The target was a DUF86 domain-containing protein from Methanoculleus, possibly one domain of a longer chain. Its site was a largely helical surface mixing nonpolar and charged side chains.

Target sequence: MKRDSVYLAHILEEMEFIEAYFSGRSFEEIVRDEVMKRSVLRSLEVIGEASKNLSPEVRARYPDIPWNGMARMRDRLIHGYFSVRWELVLDVVQNEVPAAKPKIQAVYSALLSEEGRDR

Starting nanobody: QVQLQESGGGLVQAGGSLKLSCTASGLAEGIVGMGWFRQIARKKREFVASIRVVLGLANYLDSVKGRFIISRDDAKNTLYLQMNSLKPEDTAVYYCAATRFRGAVMKESDVNYWGQGTQVTVSS

Co-folded model of the target and the binder:
């Protein structure tokens, strides 16, 4: 539970970065910029790794959140060693992340409340 | 080019369950969403459920929410619709759909690929 709020904070931090920096970008802007490509992939990776570390209890309590999809993002976005499916990356950053973020925010707030009572 | 093949339709009594499957074959590059639409006799196709292919965020028609569950199996390249607590009003031809369009909501006009449909009949 207390560790879960730390992982949720990491997920939210990366989702906020993605929204702030990539939500209005075109496909061409991202794929032509090595810094943008590396930063977006890094942010998605952090989200995936943090999701893997969430307790089964939190995941079971909030079944509307795509925990498995977040944890398995790399497998779904990358074919082979260097083959990134950029059209899917763009859909994630522009549609799926913004849709998931408020749900994650609500979970984070709930867990912080619980941790406050347990101190 | 993507080809979609539905299965799992049939006749079931009200209150029963069915699980629809849709196997995708061909070139699946650029598909960002999949879903189910249904056509009740002599009416326009209506949206039933959709799922985004990376995170798996799902959306549902209000009248099926809580009764129908959409899911995907990446390894089998198969889309599912678990239909529980079926009602006679759910009687329709169910179509698998796939889209390359990155809009937030899956509309019929955004669908790039359709299956041929599978009949679901719910008797009272």
């Amino acid at each position: 539970m207390k560790r879960d709020s730390v992982y949720l904070a990491h997920i939210l931090e990366e989702m906020e970065f993605i929204e702030a920096y990539f939500s209005g970008r075109s496909f061409e802007e991202i794929v032509r910029d090595e810094v943008m490509k590396r930063s977006v992939l890094r942010s998605l990776e952090v989200i995936g790794e943090a999701s893997k570390n969430l307790s089964p209890e939190v995941r079971a309590r909030y079944p509307d959140i795509p925990w498995n999809g977040m944890a398995r993002m790399r497998d779904r976005l990358i074919h082979g060693y260097f083959s990134v499916r950029w059209e899917l990356v763009l859909d994630v950053v522009q549609n799926e992340v913004p849709a998931a973020k408020p749900k994650i925010q609500a979970v984070y707030s709930a867990l912080l409340s619980e941790e406050g009572r347990d101190r | 080019q993507v080809q979609l093949q539905e299965s799992g339709g049939g006749l079931v009594q009200a209150g029963g369950s069915l699980k629809l499957s849709c196997t995708a074959s061909g070139l699946a590059e650029g598909i960002v969403g999949m879903g189910w639409f249904r056509q009740i006799a002599r009416k326009k196709r209506e949206f039933v459920a959709s799922i985004r292919v990376v995170l798996g965020l799902a959306n549902y028609l209000d009248s099926v929410k809580g009764r129908f569950i959409i899911s995907r199996d990446d390894a089998k390249n198969t889309l599912y619709l678990q239909m529980n607590s079926l009602k006679p009003e759910d009687t329709a031809v169910y179509y698998c759909a796939a889209t390359r369009f990155r809009g937030a909501v899956m509309k019929e006009s955004d669908v790039n690929y359709w299956g041929q449909g599978t009949q679901v009949t719910v008797s009272s």

All structures and binding outcomes were computed, and none was measured. Residues are numbered sequentially along each chain, not by an antibody scheme. Each candidate was made from and compared with the current lead, initially the starting nanobody.

## Glu29Asp

Glu29Asp, in CDR1, left predicted binding about unchanged and was not retained. The glutamate had no stable target contact, and the shorter aspartate only grazed the target's Arg85.

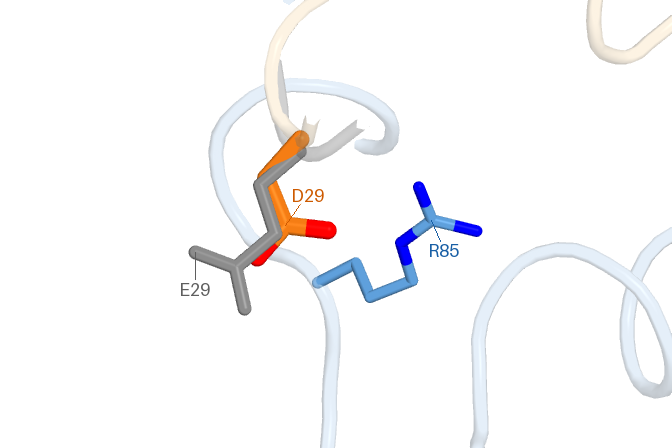
Glu29Asp near target Arg85, with the old side chain gray, the new one orange and the target residue blue. In every panel, a dashed line is a polar contact in that particular model; some don't hold up in repeat predictions, and the text doesn't count them.

## Gly56Pro

Gly56Pro, in CDR2, was strongly disfavored by the calculation. The glycine backbone had hydrogen-bonded to target Glu96, whereas the variant could not be placed reliably. Proline lacks an amide hydrogen and restricts the backbone, either of which could have disrupted this loop.

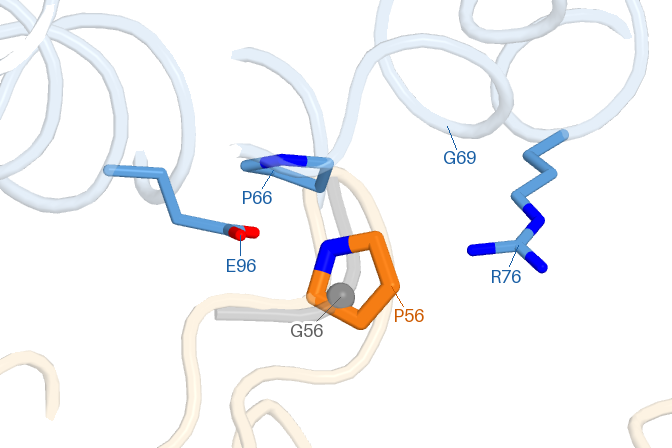
Gly56Pro with target Pro66, Gly69, Arg76 and Glu96.

## Ala28Val

Ala28Val, in CDR1, underperformed in silico. Alanine's glancing contact with target Arg85 disappeared, as did the backbone hydrogen bond from binder Arg102 to target Asn95. The contacts did not reveal how the branched side chain affected CDR3.

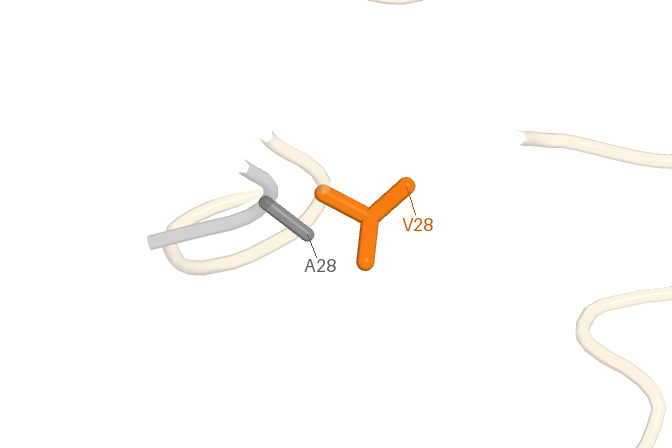
Close-up of Ala28Val.

## Arg102Lys

The CDR3 candidate Arg102Lys was expected to be a weaker binder. Arginine had rested against target Leu90 and Asp91, with a backbone hydrogen bond to Asn95. Lysine held no persistent contact, suggesting that positive charge alone was insufficient here.

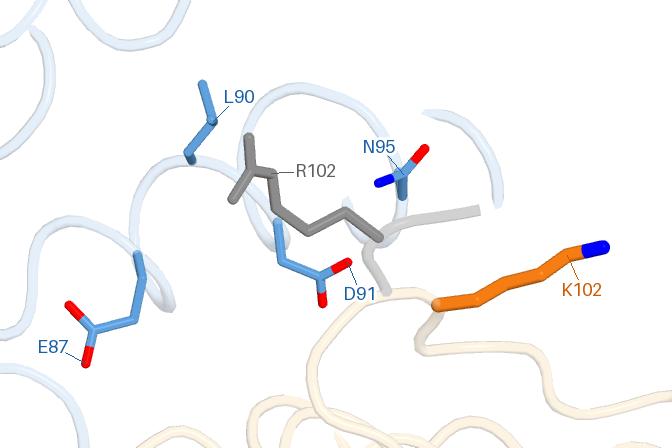
Arg102Lys with target Glu87, Leu90, Asp91 and Asn95.

## Val32Tyr+Leu57Lys

The calculation disfavored Val32Tyr+Leu57Lys. In CDR1, tyrosine added target Glu87 to valine's contacts with Leu88 and Asp91. In CDR2, lysine exchanged leucine's packing against target Pro66, Glu96 and Ala99 for a salt bridge to Asp64, while approaching the like-charged Lys103. Backbone hydrogen bonds to target Glu96 and Asn95 were also lost. These costs may have outweighed the gains, although neither substitution was tested alone.

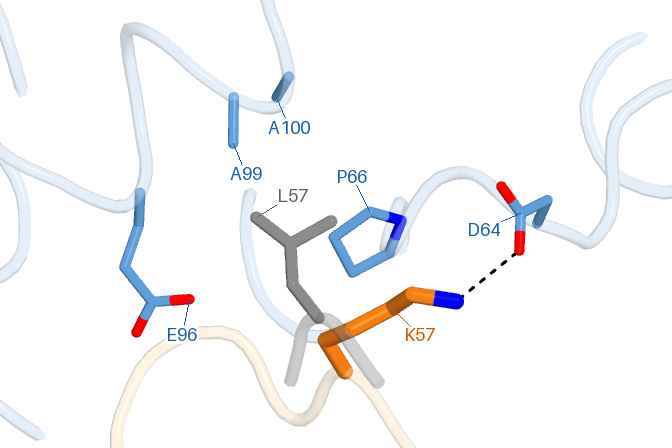
Leu57Lys with target Asp64, Pro66, Glu96, Ala99 and Ala100.

## Arg52His+Leu55Val

Arg52His+Leu55Val, both in CDR2, underperformed severely in silico and gave no dependable bound arrangement. Arginine had formed a salt bridge with target Asp91, and leucine had lain against target Pro66, Met70, Met73 and Glu96. A mostly neutral histidine and a shorter valine might each have weakened an anchor.

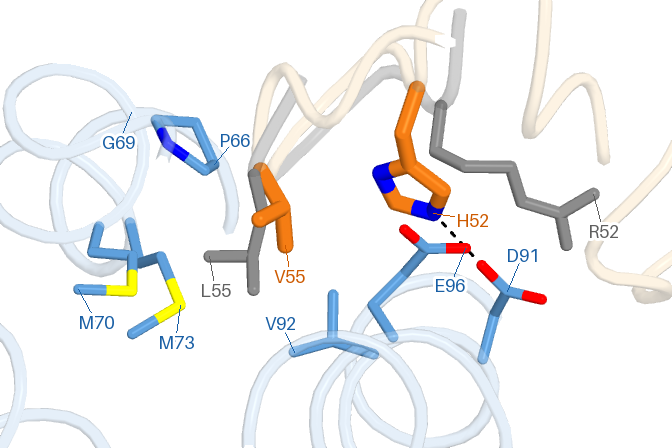
Arg52His+Leu55Val with target residues including Met70, Met73, Asp91 and Glu96.

## Leu57Met

Leu57Met was expected to be a much stronger binder and became the current lead. Methionine kept leucine's contacts with target Pro66, Glu96 and Ala99, extended to Ala100 and Lys103, and added a backbone hydrogen bond to Glu96. Its longer, flexible, uncharged side chain plausibly followed this surface better. Binder Val54 and Ala104 also gained backbone bonds, to target Glu96 and Asn95 respectively.

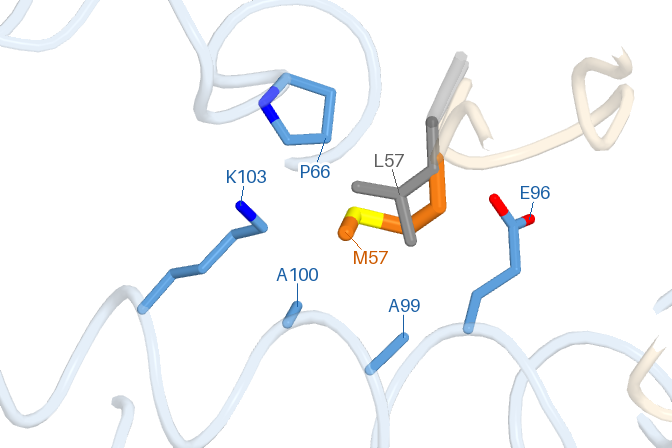
Leu57Met with target Pro66, Glu96, Ala99, Ala100 and Lys103.

## Arg52Lys+Val54Tyr

The CDR2 pair Arg52Lys+Val54Tyr was heavily disfavored by the calculation. Lysine preserved arginine's contacts, including the salt bridge to target Asp91. Tyrosine gained packing against target Arg76 but lost valine's contact with Met73 and its backbone bond to Glu96. The ring may have been too bulky, though the pairing left this uncertain.

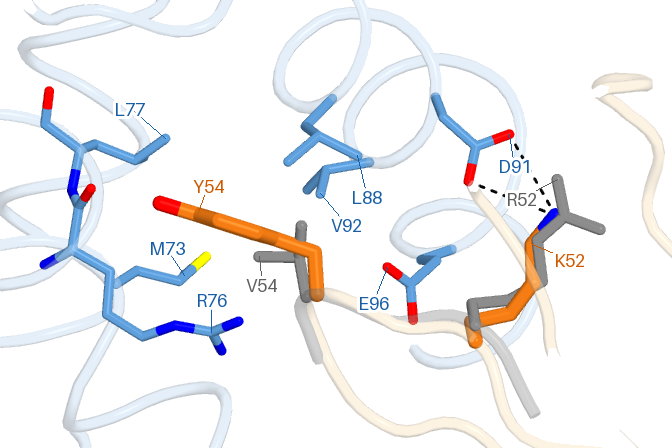
Arg52Lys+Val54Tyr with target residues including Met73, Arg76, Asp91 and Glu96.

## Arg102His

Arg102His roughly matched the current lead in silico and was not carried forward. Histidine kept arginine's contacts with target Leu90, Asp91 and Asn95, also touching Glu87 and hydrogen-bonding to Asp91. A planar group, which lysine lacks, may suit this position, but the added contacts brought no clear predicted benefit.

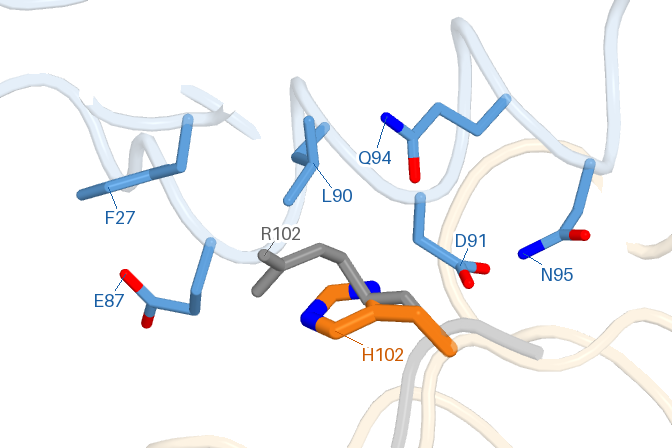
Arg102His with target residues including Glu87, Leu90, Asp91 and Asn95.

## Val32Asn

Val32Asn was expected to be a far weaker binder. Both side chains touched target Asp91, but binder Arg102 and Ala104 lost their backbone bonds to target Asn95, while binder Gly103 gained one to target Asp91. A polar amide in place of valine may have shifted CDR3.

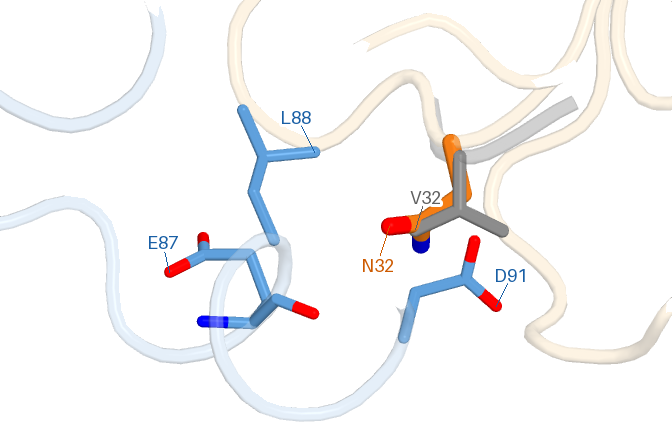
Val32Asn with target Glu87, Leu88 and Asp91.

## Arg52Asn

Arg52Asn underperformed by a wide margin in silico. The short, neutral asparagine hydrogen-bonded to target Glu96, which apparently did not compensate for losing the salt bridge to Asp91. CDR3 also lost contacts with target Asp91 and Asn95.

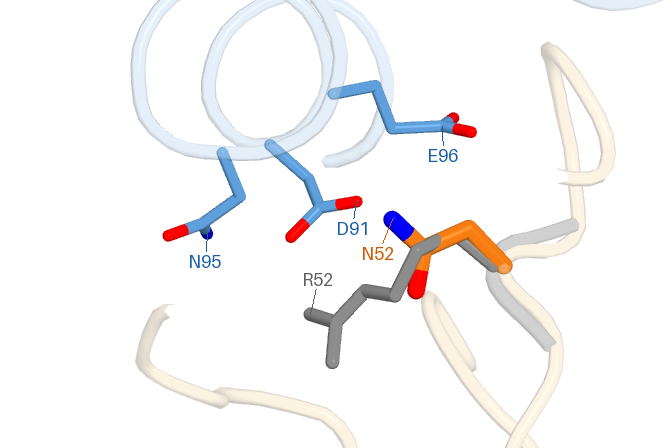
Arg52Asn with target Asp91, Asn95 and Glu96.

## Val54Ala+Leu55Met

Val54Ala+Leu55Met was favored by the calculation and joined Leu57Met in the current lead. Alanine kept the backbone bond to target Arg76 but gave up the one to Glu96, along with packing against Met73, Leu77, Leu88 and Val92. Methionine retained leucine's contacts with target Met70, Met73 and Glu96, but not Val92. Binder Val32 and Val53 gained contacts with target Glu87 and Leu88, respectively. The contacts did not readily explain the improvement, and neither substitution could be credited alone.

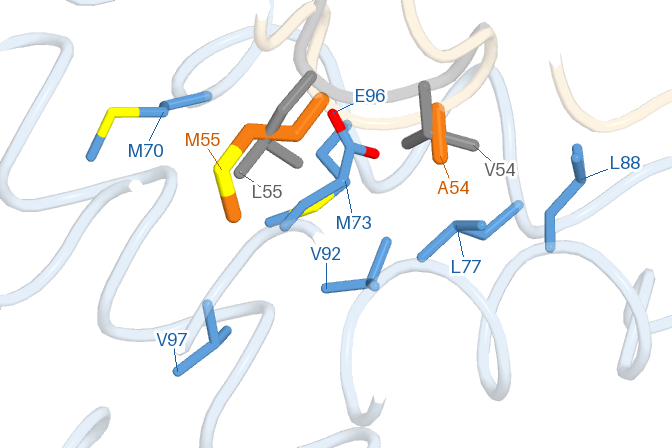
Val54Ala+Leu55Met with target residues including Met70, Met73, Leu88 and Val92.

## Met57Val+Arg102Lys

Met57Val+Arg102Lys underperformed the current lead in silico. Valine held on to target Glu96 but no longer reached Pro66, Ala99, Ala100 or Lys103. Lysine touched target Glu87 while losing arginine's contacts with Leu90, Asp91 and Gln94. Either loss could have contributed.

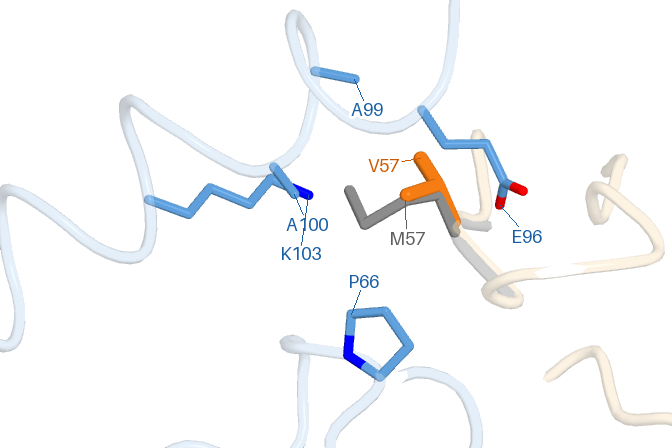
Met57Val with target Pro66, Glu96, Ala99, Ala100 and Lys103.

## Arg52Pro

The calculation disfavored Arg52Pro. Proline still touched target Glu96 but could not form the salt bridge to Asp91, again suggesting that positive charge mattered here. A new backbone bond between binder Ile31 and target Arg85 apparently did not offset the loss.

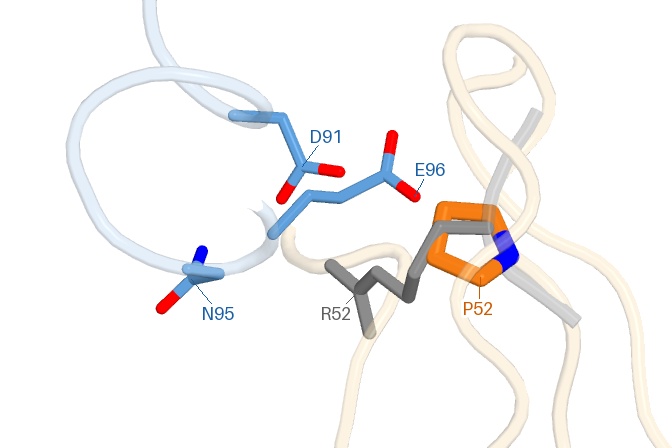
Arg52Pro with target Asp91, Asn95 and Glu96.

## Arg52Lys

Arg52Lys outperformed the current lead in silico and replaced it. Lysine retained the salt bridge to target Asp91 and the contact with Glu96, and additionally packed against Asp91, perhaps because its slimmer tip fitted more closely. This pointed to tyrosine as the likelier liability in Arg52Lys+Val54Tyr, although the backgrounds differed.

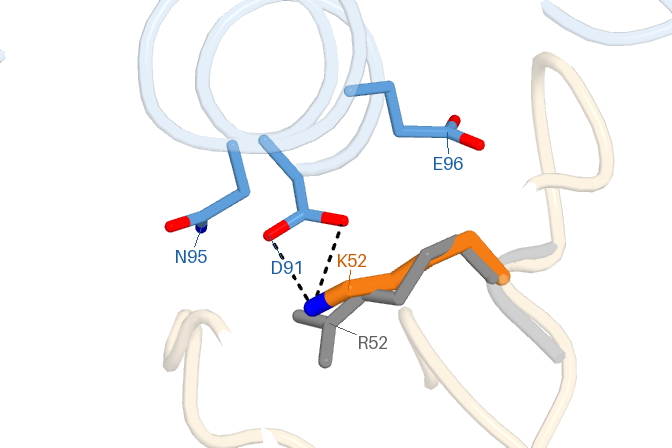
Arg52Lys with target Asp91, Asn95 and Glu96.

## Gly56Arg

Gly56Arg was about neutral in the calculation and was not adopted. Arginine preserved the backbone bond to target Glu96 and added contacts with Gly69 and Arg76. Repulsion from that target arginine may have cancelled any benefit.

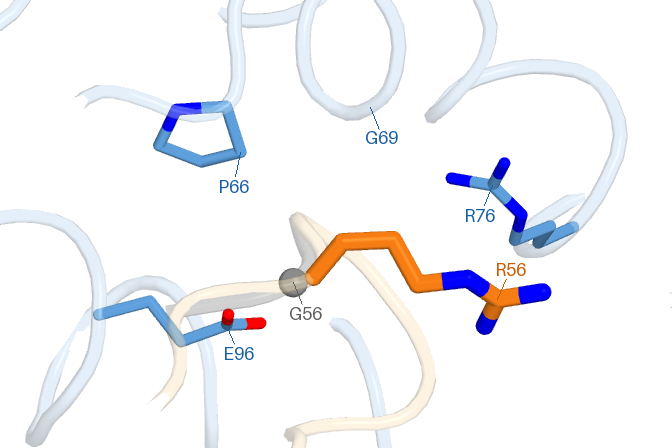
Gly56Arg with target Pro66, Gly69, Arg76 and Glu96.

## Final design and target preferences

The best design carried Arg52Lys+Val54Ala+Leu55Met+Leu57Met. It had a confidently modelled interface and was expected to bind much more strongly than the starting nanobody.

Final sequence: QVQLQESGGGLVQAGGSLKLSCTASGLAEGIVGMGWFRQIARKKREFVASIKVAMGMANYLDSVKGRFIISRDDAKNTLYLQMNSLKPEDTAVYYCAATRFRGAVMKESDVNYWGQGTQVTVSS

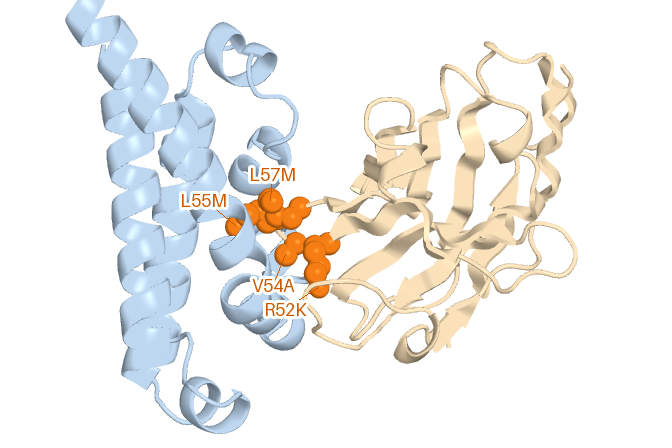
The final complex, with the target pale blue, the binder pale orange and the substituted side chains as orange spheres.

The predictions favored an interface carried by CDR2. Binder position 52 called for a positive side chain, preferably lysine, facing target Asp91, and position 57 for a long, flexible, nonpolar one spanning target Pro66, Ala99 and Ala100. Alanine at binder position 54 and methionine at 55 were favored together, the latter against target Met70 and Met73. The backbone of binder residues 55 to 57 engaged target Glu96. In supporting roles, small nonpolar valine suited binder position 32, and arginine or histidine suited 102.

Within the binder, the predictions argued against removing the charge at 52 and against proline at 56, asparagine at 32, valine at 28 and lysine at 102. Tyrosine at 32 or 54, valine at 55, and lysine or valine at 57 were also suspect, although each was tested only as part of a pair.